Student: The target is the NADP-dependent oxidoreductase domain-containing protein from Oesophagostomum dentatum.

Target sequence: MWSKIRTSLSINETELTAVLNAALDNGYRLIDTAYLYGNEAIIGKTLKDYFKTGKLKREDVFITTKLPPSAHAPEDVEKCVDIQLKALQVDYIDLYLIHAPMPFQVFN

Starting minibinder: MPRRFRFRFVDDGEERVFELVLDDDGRLVGVEEVDPDDEDDEGYDELYALLSPPVRGAVVIEADDEVVFASGPPTDDRLDAAAAVLADL

This is the structural model for those sequences.
Amino acid sequence: MWSKIRTSLSINETELTAVLNAALDNGYRLIDTAYLYGNEAIIGKTLKDYFKTGKLKREDVFITTKLPPSAHAPEDVEKCVDIQLKALQVDYIDLYLIHAPMPFQVFN
Amino acid sequence: MPRRFRFRFVDDGEERVFELVLDDDGRLVGVEEVDPDDEDDEGYDELYALLSPPVRGAVVIEADDEVVFASGPPTDDRLDAAAAVLADL
């Protein structure tokens, strides 16, 4: 069972960093973010410290994030994923959602 | 009414699709493997190819205007994590 860190409620870098540190230090491992929250770089910076010191390994953390509704074509999706991977400073995302109902986002 | 989400991954080169069933309280009450061939996902195939390096994953869900992507094997831990995220949608 995963204890989830919801990041949509934290818009201040100092607040988000404090929440992340407290949660990670207390066994929370599921990070819930999105492109539109604008906080992925803060999350990545915080996680990098845990990975660098060996407190956590990448596989210990489950990262879920979301594609913005403005990404319509496959090349837009690829660009967004690359931006998000760089901001989070990770090589993969564990769960990737399409953010909001977008009938003009065609995958089928 | 129950909400249904599809979880797609590649396991050892083989595509597998699971359907997660959440009750009205957002609890995971069912996981059912479904036939990948039931999906005519031409757009998904292209997206999956872009997102399916070993470091990326995908789950495609057509119902309820949400598309969910996941990577790695569908272990109980990963399905629970996906359900926890989906319950807030």
């Amino acid at each position: 069972m995963w204890s989830k860190i919801r990041t949509s409620l934290s818009i201040n870098e100092t607040e988000l960093t404090a929440v992340l540190n407290a949660a990670l230090d207390n066994g929370y491992r599921l990070i819930d973010t999105a492109y539109l929250y604008g906080n992925e770089a803060i999350i990545g910076k915080t996680l990098k410290d845990y990975f660098k010191t060996g407190k956590l390994k990448r596989e210990d953390v489950f990262i879920t994030t979301k594609l913005p509704p403005s990404a319509h074509a496959p090349e837009d999706v690829e660009k967004c994923v690359d931006i998000q991977l760089k901001a989070l400073q990770v090589d993969y995302i564990d769960l990737y959602l399409i953010h909001a109902p977008m009938p003009f986002q065609v995958f089928n | 009414m129950p909400r249904r989400f599809r979880f797609r991954f590649v396991d050892d080169g083989e595509e597998r699709v699971f359907e997660l069933v959440l009750d009205d309280d957002g609890r995971l009450v069912g996981v059912e493997e479904v036939d990948p061939d039931d999906e005519d996902d031409e757009g998904y195939d292209e997206l999956y190819a872009l997102l399916s390096p070993p470091v990326r994953g995908a789950v495609v869900i057509e119902a309820d205007d949400e598309v969910v992507f996941a990577s790695g094997p569908p272990t109980d831990d990963r399905l629970d994590a996906a359900a926890a995220v989906l319950a807030d949608l």

Tutor: All structures here are computed, and each swap's effect is inferred from how a prediction rates the interface, not from measurement.

Student: What does R78I do in the binder's second helix?

Tutor: It ranks higher and becomes the current lead. The starting binder has no reliable placement, whereas I78 now grazes target F62. A nonpolar side chain plausibly suits that aromatic neighbor better than a charged one, though so light a touch may not be the whole explanation.

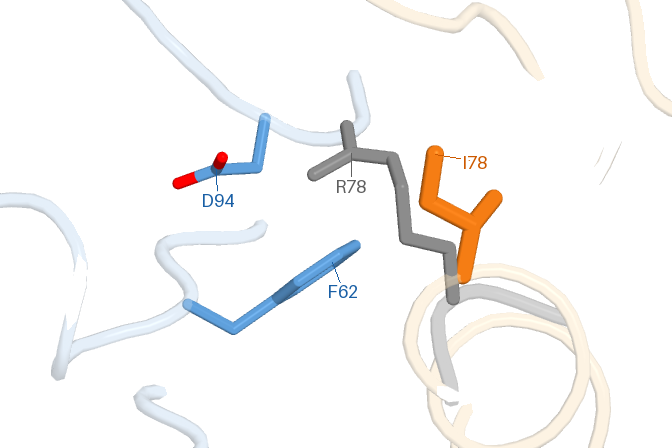
R78I is shown with target F62 and D94, with the old side chain in gray, the new one in orange and target residues in blue. Each close-up shows one of several predicted models, with close polar atoms joined by dashes; the text counts only contacts that most of the models share.

Student: And D80E, in the same helix?

Tutor: The ranking holds about level, so D80 stays. The aspartate rests against target M1, while the longer glutamate only brushes M1 and W2. Binder A84 loses a backbone hydrogen bond to target K4, and binder L89 leaves target L97, without evident cost.

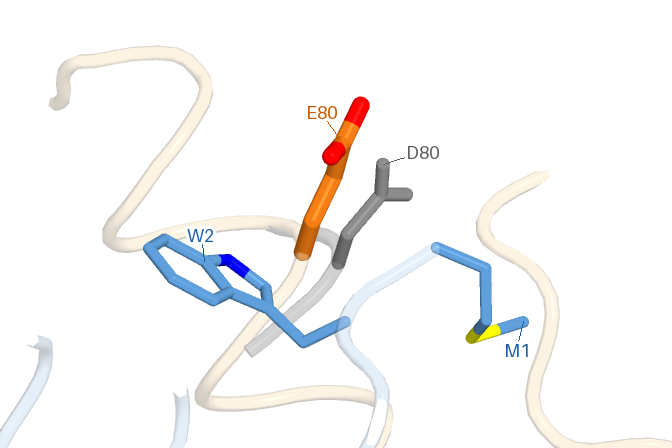
D80E is shown with target M1 and W2.

Student: What about P54R, in the loop after the first helix?

Tutor: This design ranks higher and takes over as the current lead. Proline lies against target L85 and shares a backbone hydrogen bond with I93. Arginine keeps both, extends along target E78 and V81, and forms salt bridges with E78 and D82. Binder V55 also meets target I93. Arginine probably fits because its stem can cover nonpolar surface while its positive tip reaches the acids.

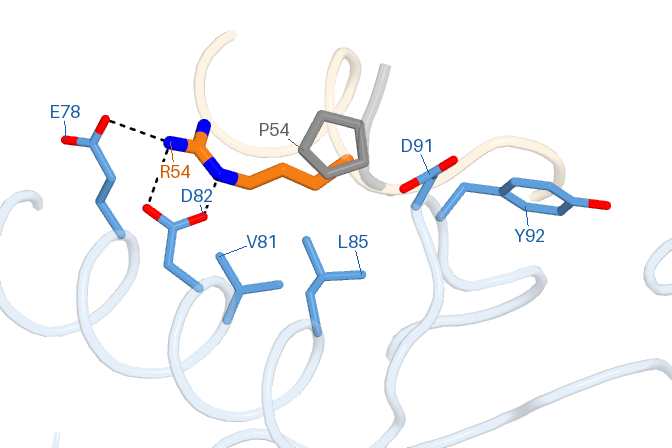
P54R is shown with target E78, V81, D82, L85, D91 and Y92.

Student: Suppose Y44W in the first helix comes together with A58K in the fourth strand.

Tutor: The pair ranks far lower. Y44 skims target P101, and tryptophan settles against I98 instead. A58 makes backbone hydrogen bonds with target D94 and Y96, but lysine loses them and only grazes D94. Binder L50 also leaves target V77, and binder I78 leaves F62. Disrupted strand pairing is a likely cause, though neither swap can be blamed alone.

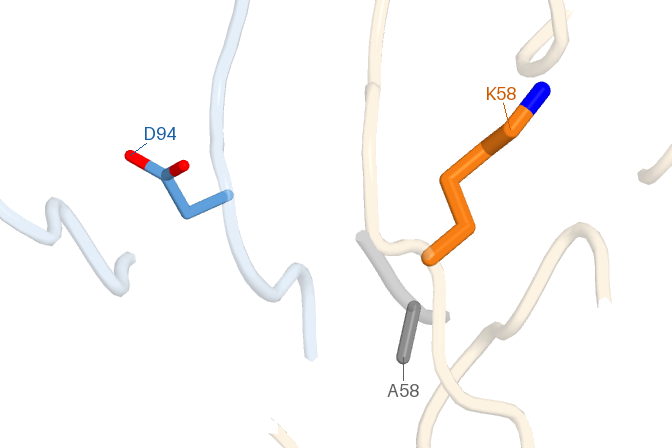
A58K is shown with target D94.

Student: Back in the binder's loop, how does R56W fare?

Tutor: It ranks far lower. R56 leans on target Y92 and hydrogen-bonds to I93 through the backbone. With tryptophan, the binder can no longer be placed with confidence. The large ring system may be hard to accommodate here.

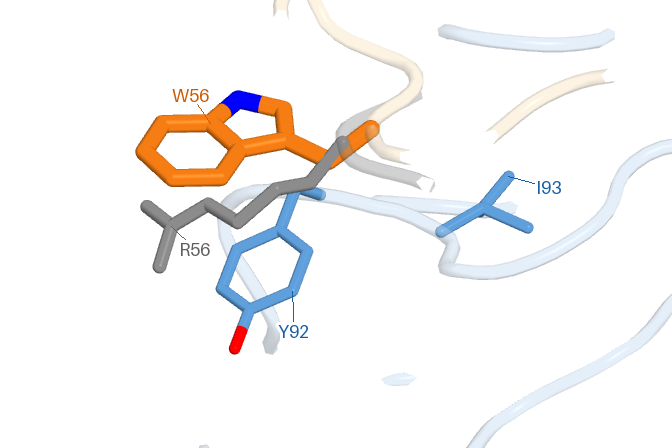
R56W is shown with target Y92 and I93.

Student: And the smaller aromatic, R56F?

Tutor: That also falls far below the current lead. Again the placement becomes uncertain, leaving no dependable counterpart to arginine's contacts with target Y92 and I93. Having a tyrosine nearby is evidently not enough to make a greasy ring suitable.

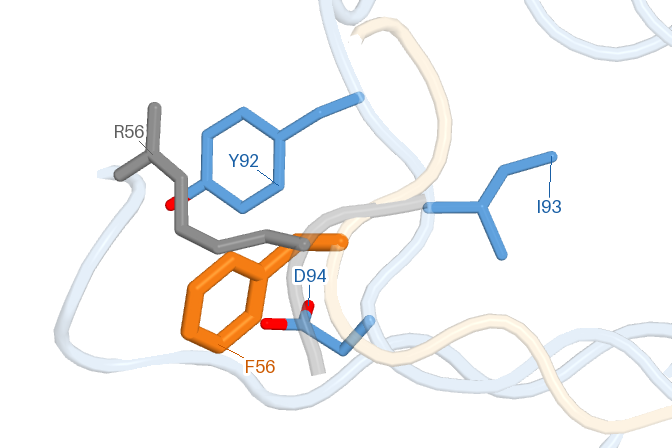
R56F is shown with target Y92, I93 and D94.

Student: What happens with L51E and A81K, one in each helix?

Tutor: Together they rank far lower. L51 nestles among target V77, V81 and Y96, and A81 sits against F62. After the swaps there is no reliable binding arrangement. Each puts a charge where a nonpolar contact was, which is usually costly, but their shares cannot be separated.

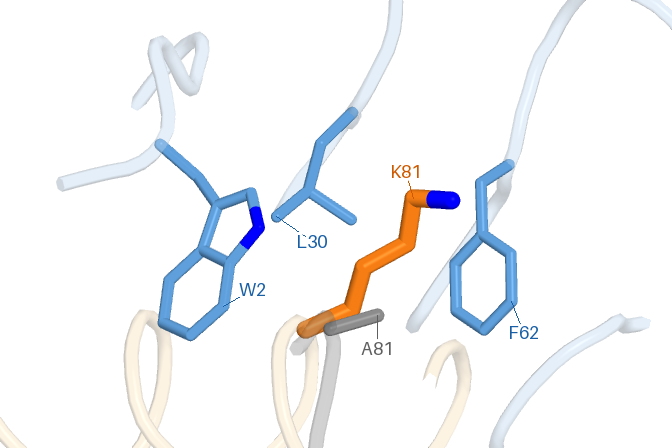
A81K is shown with target W2, L30 and F62.

Student: How about L50I, in the first helix?

Tutor: It ranks lower. Leucine covers target P74, V77 and E78, while isoleucine keeps only P74. Binder L47 also loses target F104, and binder V55 loses I93. Isoleucine branches closer to the backbone, so shape seems to matter here as well as greasiness.

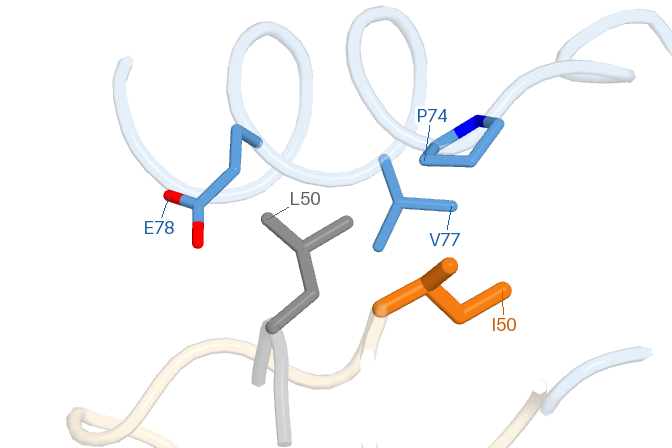
L50I is shown with target P74, V77 and E78.

Student: What do G57L and I61Q do together in the fourth strand?

Tutor: They rank higher, and both pass into the current lead. G57 has a backbone hydrogen bond with target D94. Leucine retains it, adds backbone bonding to Y96 and lies against L95. At position 61, isoleucine's contact with target P101 gives way to backbone bonds with I98 and A100, and glutamine both touches and hydrogen-bonds to H99.

Nearby, binder L47 trades target I98 for P74, L51 trades Y96 for E78, L50 leaves V77, and V55 gains V81. The longer strand pairing probably helps, but the credit belongs to the two swaps jointly.

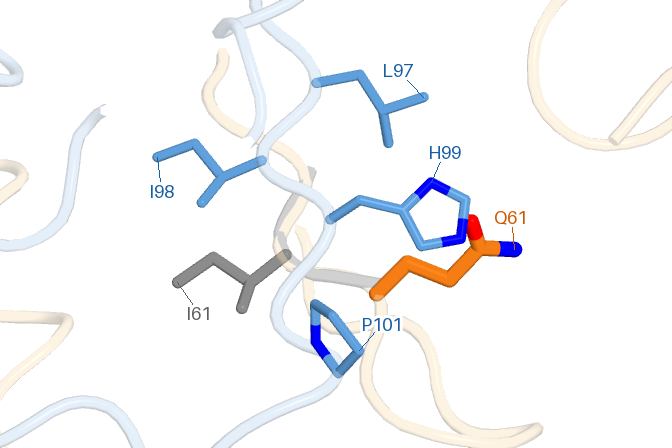
I61Q is shown with target L97, I98, H99 and P101.

Student: What if two leucines are trimmed, with L50A and L57A?

Tutor: The design ranks far lower. A50 still touches target P74 but no longer E78. A57 preserves the backbone bonds to target D94 and Y96 but cannot reach L95. Binder L51 and R54 also lose close contact with target E78, and L47 with P74, although L51 gains Y96 and V85 gains L97. Lost side-chain coverage likely matters, at either site or both.

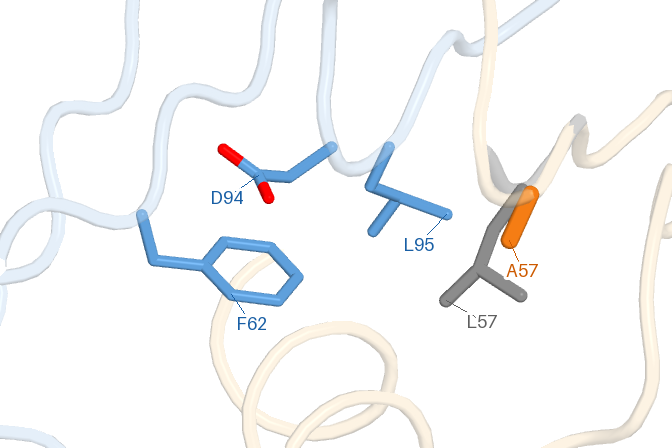
L57A is shown with target F62, D94 and L95.

Student: And Q61V by itself?

Tutor: Valine ranks far lower. It keeps the backbone bonds to target I98 and A100 and still touches H99, but the hydrogen bond to H99 disappears. Binder L47 also comes away from target P74 and V77, and L50 from E78. Glutamine's polar amide may anchor this end of the strand in a way valine cannot.

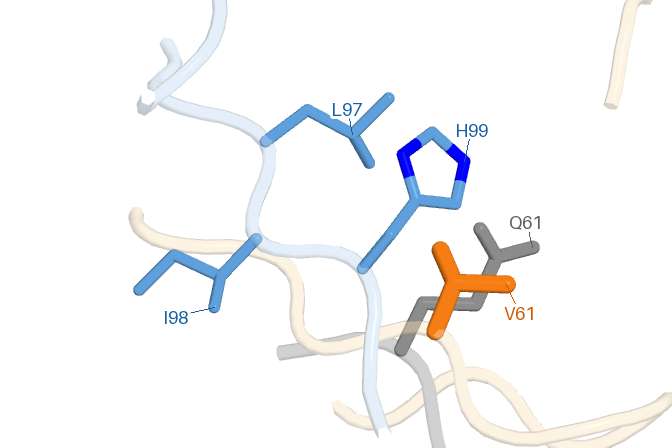
Q61V is shown with target L97, I98 and H99.

Student: Where does L50I with L57G land?

Tutor: Lower than the current lead. This time I50 retains target P74 and E78, as leucine does. G57 keeps the backbone bonds but gives up target L95, and surrounding contacts reshuffle, with binder L47 leaving target P74. Losing L95 could contribute, but L50I alone already ranks lower in an earlier design, so glycine's share is unclear.

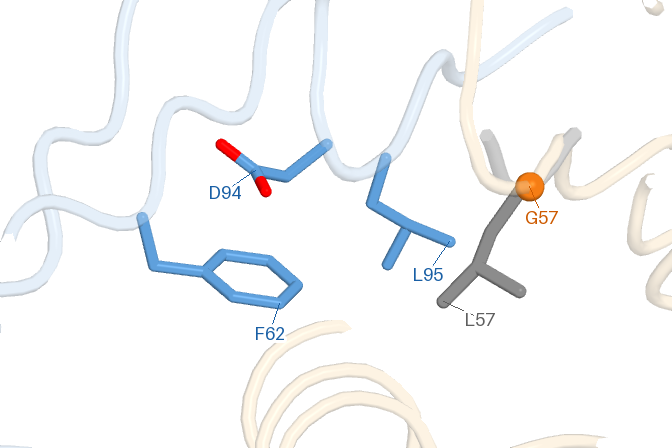
L57G is shown with target F62, D94 and L95.

Student: What does R54G do to the loop?

Tutor: It drops the design far down the ranking. The backbone bond to target I93 survives, but the salt bridges to E78 and D82 and the contact with L85 vanish. The binder moves, with its L47 and L50 both leaving target P74. Since arginine also outranks proline, its side chain appears to help hold the binder in position.

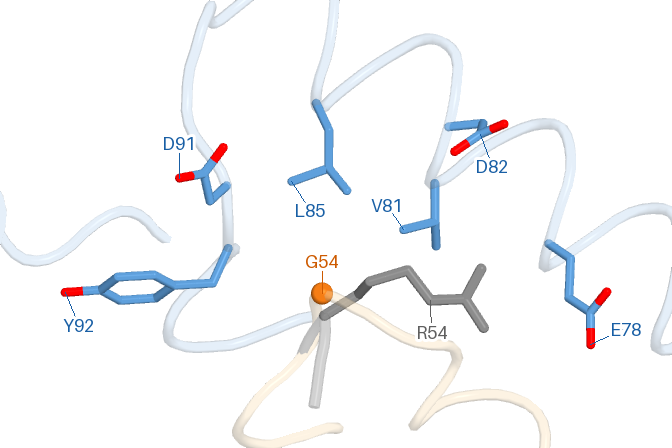
R54G is shown with target E78, V81, D82, L85, D91 and Y92.

Student: How does the charge reversal E62K fare in the fourth strand?

Tutor: It ranks far lower. Glutamate only brushes target A100, and lysine finds no consistent partner. Farther away, binder L47 trades target P74 and V77 for I98, and V77 meets binder L50 instead of L51. The slight local contact does not explain so large a drop, and the effect may be indirect.

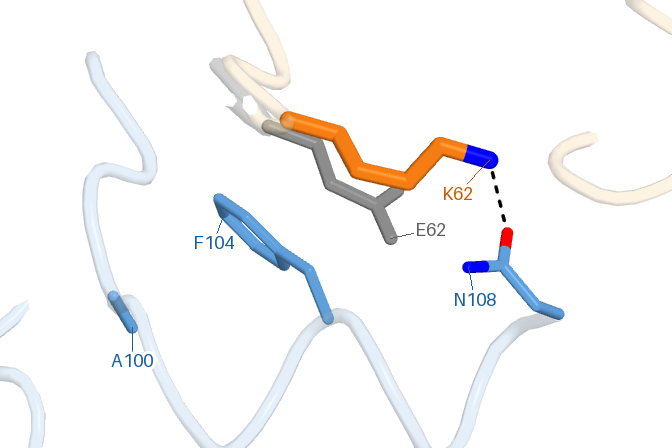
E62K is shown with target A100, F104 and N108.

Student: What about R56H?

Tutor: It ranks about the same, so R56 remains. In the current lead, arginine touches target Y92 and D94, bonds to the I93 backbone and forms a salt bridge with D94. Histidine keeps everything except the salt bridge, which therefore looks dispensable. Polarity or compactness may distinguish it from phenylalanine and tryptophan, though those swaps belong to an earlier design.

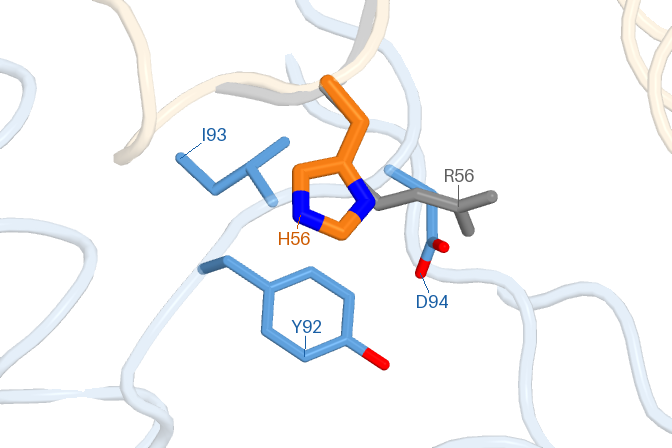
R56H is shown with target Y92, I93 and D94.

Student: And L57E, with no other swap?

Tutor: That design ranks far lower. Glutamate keeps the backbone bonds to target D94 and Y96 and even the contact with L95, yet the binder sits differently. Its second helix gains contacts with target F62, L30 and D32, while its L47 loses target P74, and its L51 and R54 draw back from E78. A negative charge between nonpolar L95 and acidic D94 is plausibly unwelcome.

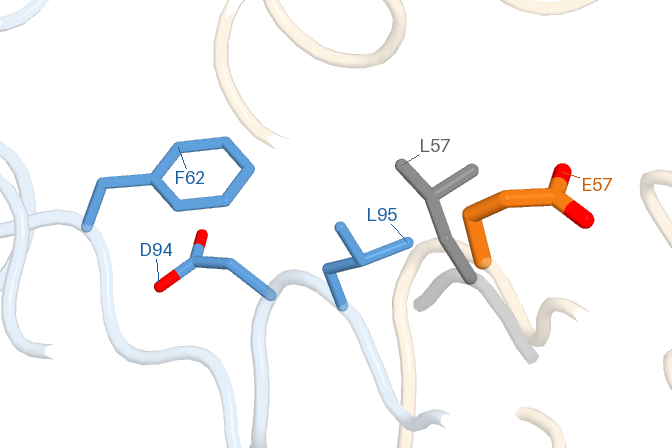
L57E is shown with target F62, D94 and L95.

Student: What does A84V do in the second helix?

Tutor: It ranks higher and becomes the current lead. Alanine only skims target K4 and L30, whereas valine sits firmly against L30. The extra methyl groups probably fill space beside that leucine.

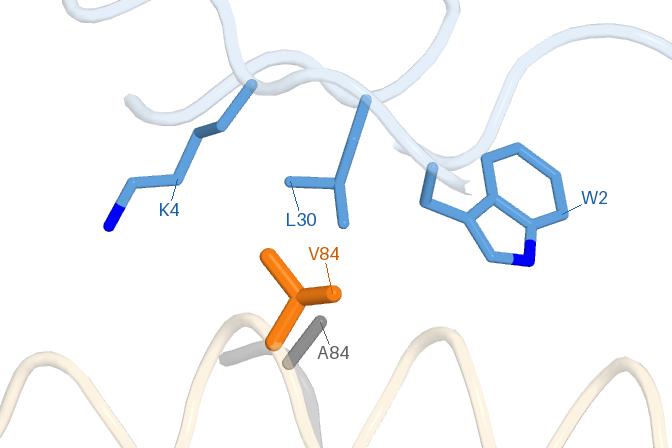
A84V is shown with target W2, K4 and L30.

Student: Which design is best overall?

Tutor: That one, carrying R78I, P54R, G57L, I61Q and A84V. It ranks far higher than the start and has a confidently predicted interface, though whether it really binds is unknown.

Final sequence: MPRRFRFRFVDDGEERVFELVLDDDGRLVGVEEVDPDDEDDEGYDELYALLSPRVRLAVVQEADDEVVFASGPPTDDILDAAAVVLADL

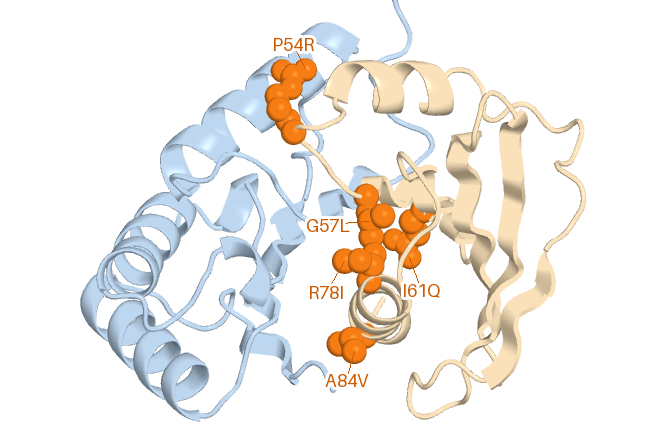
The final complex is shown with the target in pale blue, the binder in pale orange and side chains that differ from the start as orange spheres.

Student: So what does this target want from a binder?

Tutor: The predictions favor a binder strand whose backbone pairs with the target from I93 to A100. Along it, they prefer leucine at binder position 57 against target L95, and glutamine at 61 for hydrogen bonding with H99, with binder V59 touching L95 and L97 between them. In the preceding loop, they favor arginine at 54 to reach target E78 and D82, and accept arginine or histidine at 56.

On either side, the modelled interface is largely nonpolar. Binder L47, L50 and L51 cover the target helix around P74, V77 and E78. Binder A81, V84 and V85 meet the patch around target F62 and L30, and isoleucine is preferred to arginine at binder position 78. Binder D77 hydrogen-bonds to target W2, and D88 forms salt bridges with K4 and R6, though no swap tests those two.

The predictions disfavor glycine at binder position 54, phenylalanine or tryptophan at 56, glutamate at 57, valine at 61, lysine at 62 and isoleucine at 50. They also argue against Y44W with A58K, charging 51 and 81 together, and trimming both 50 and 57. Throughout, they favor keeping the strand paired, the nonpolar patches covered and polar side chains beside suitable partners.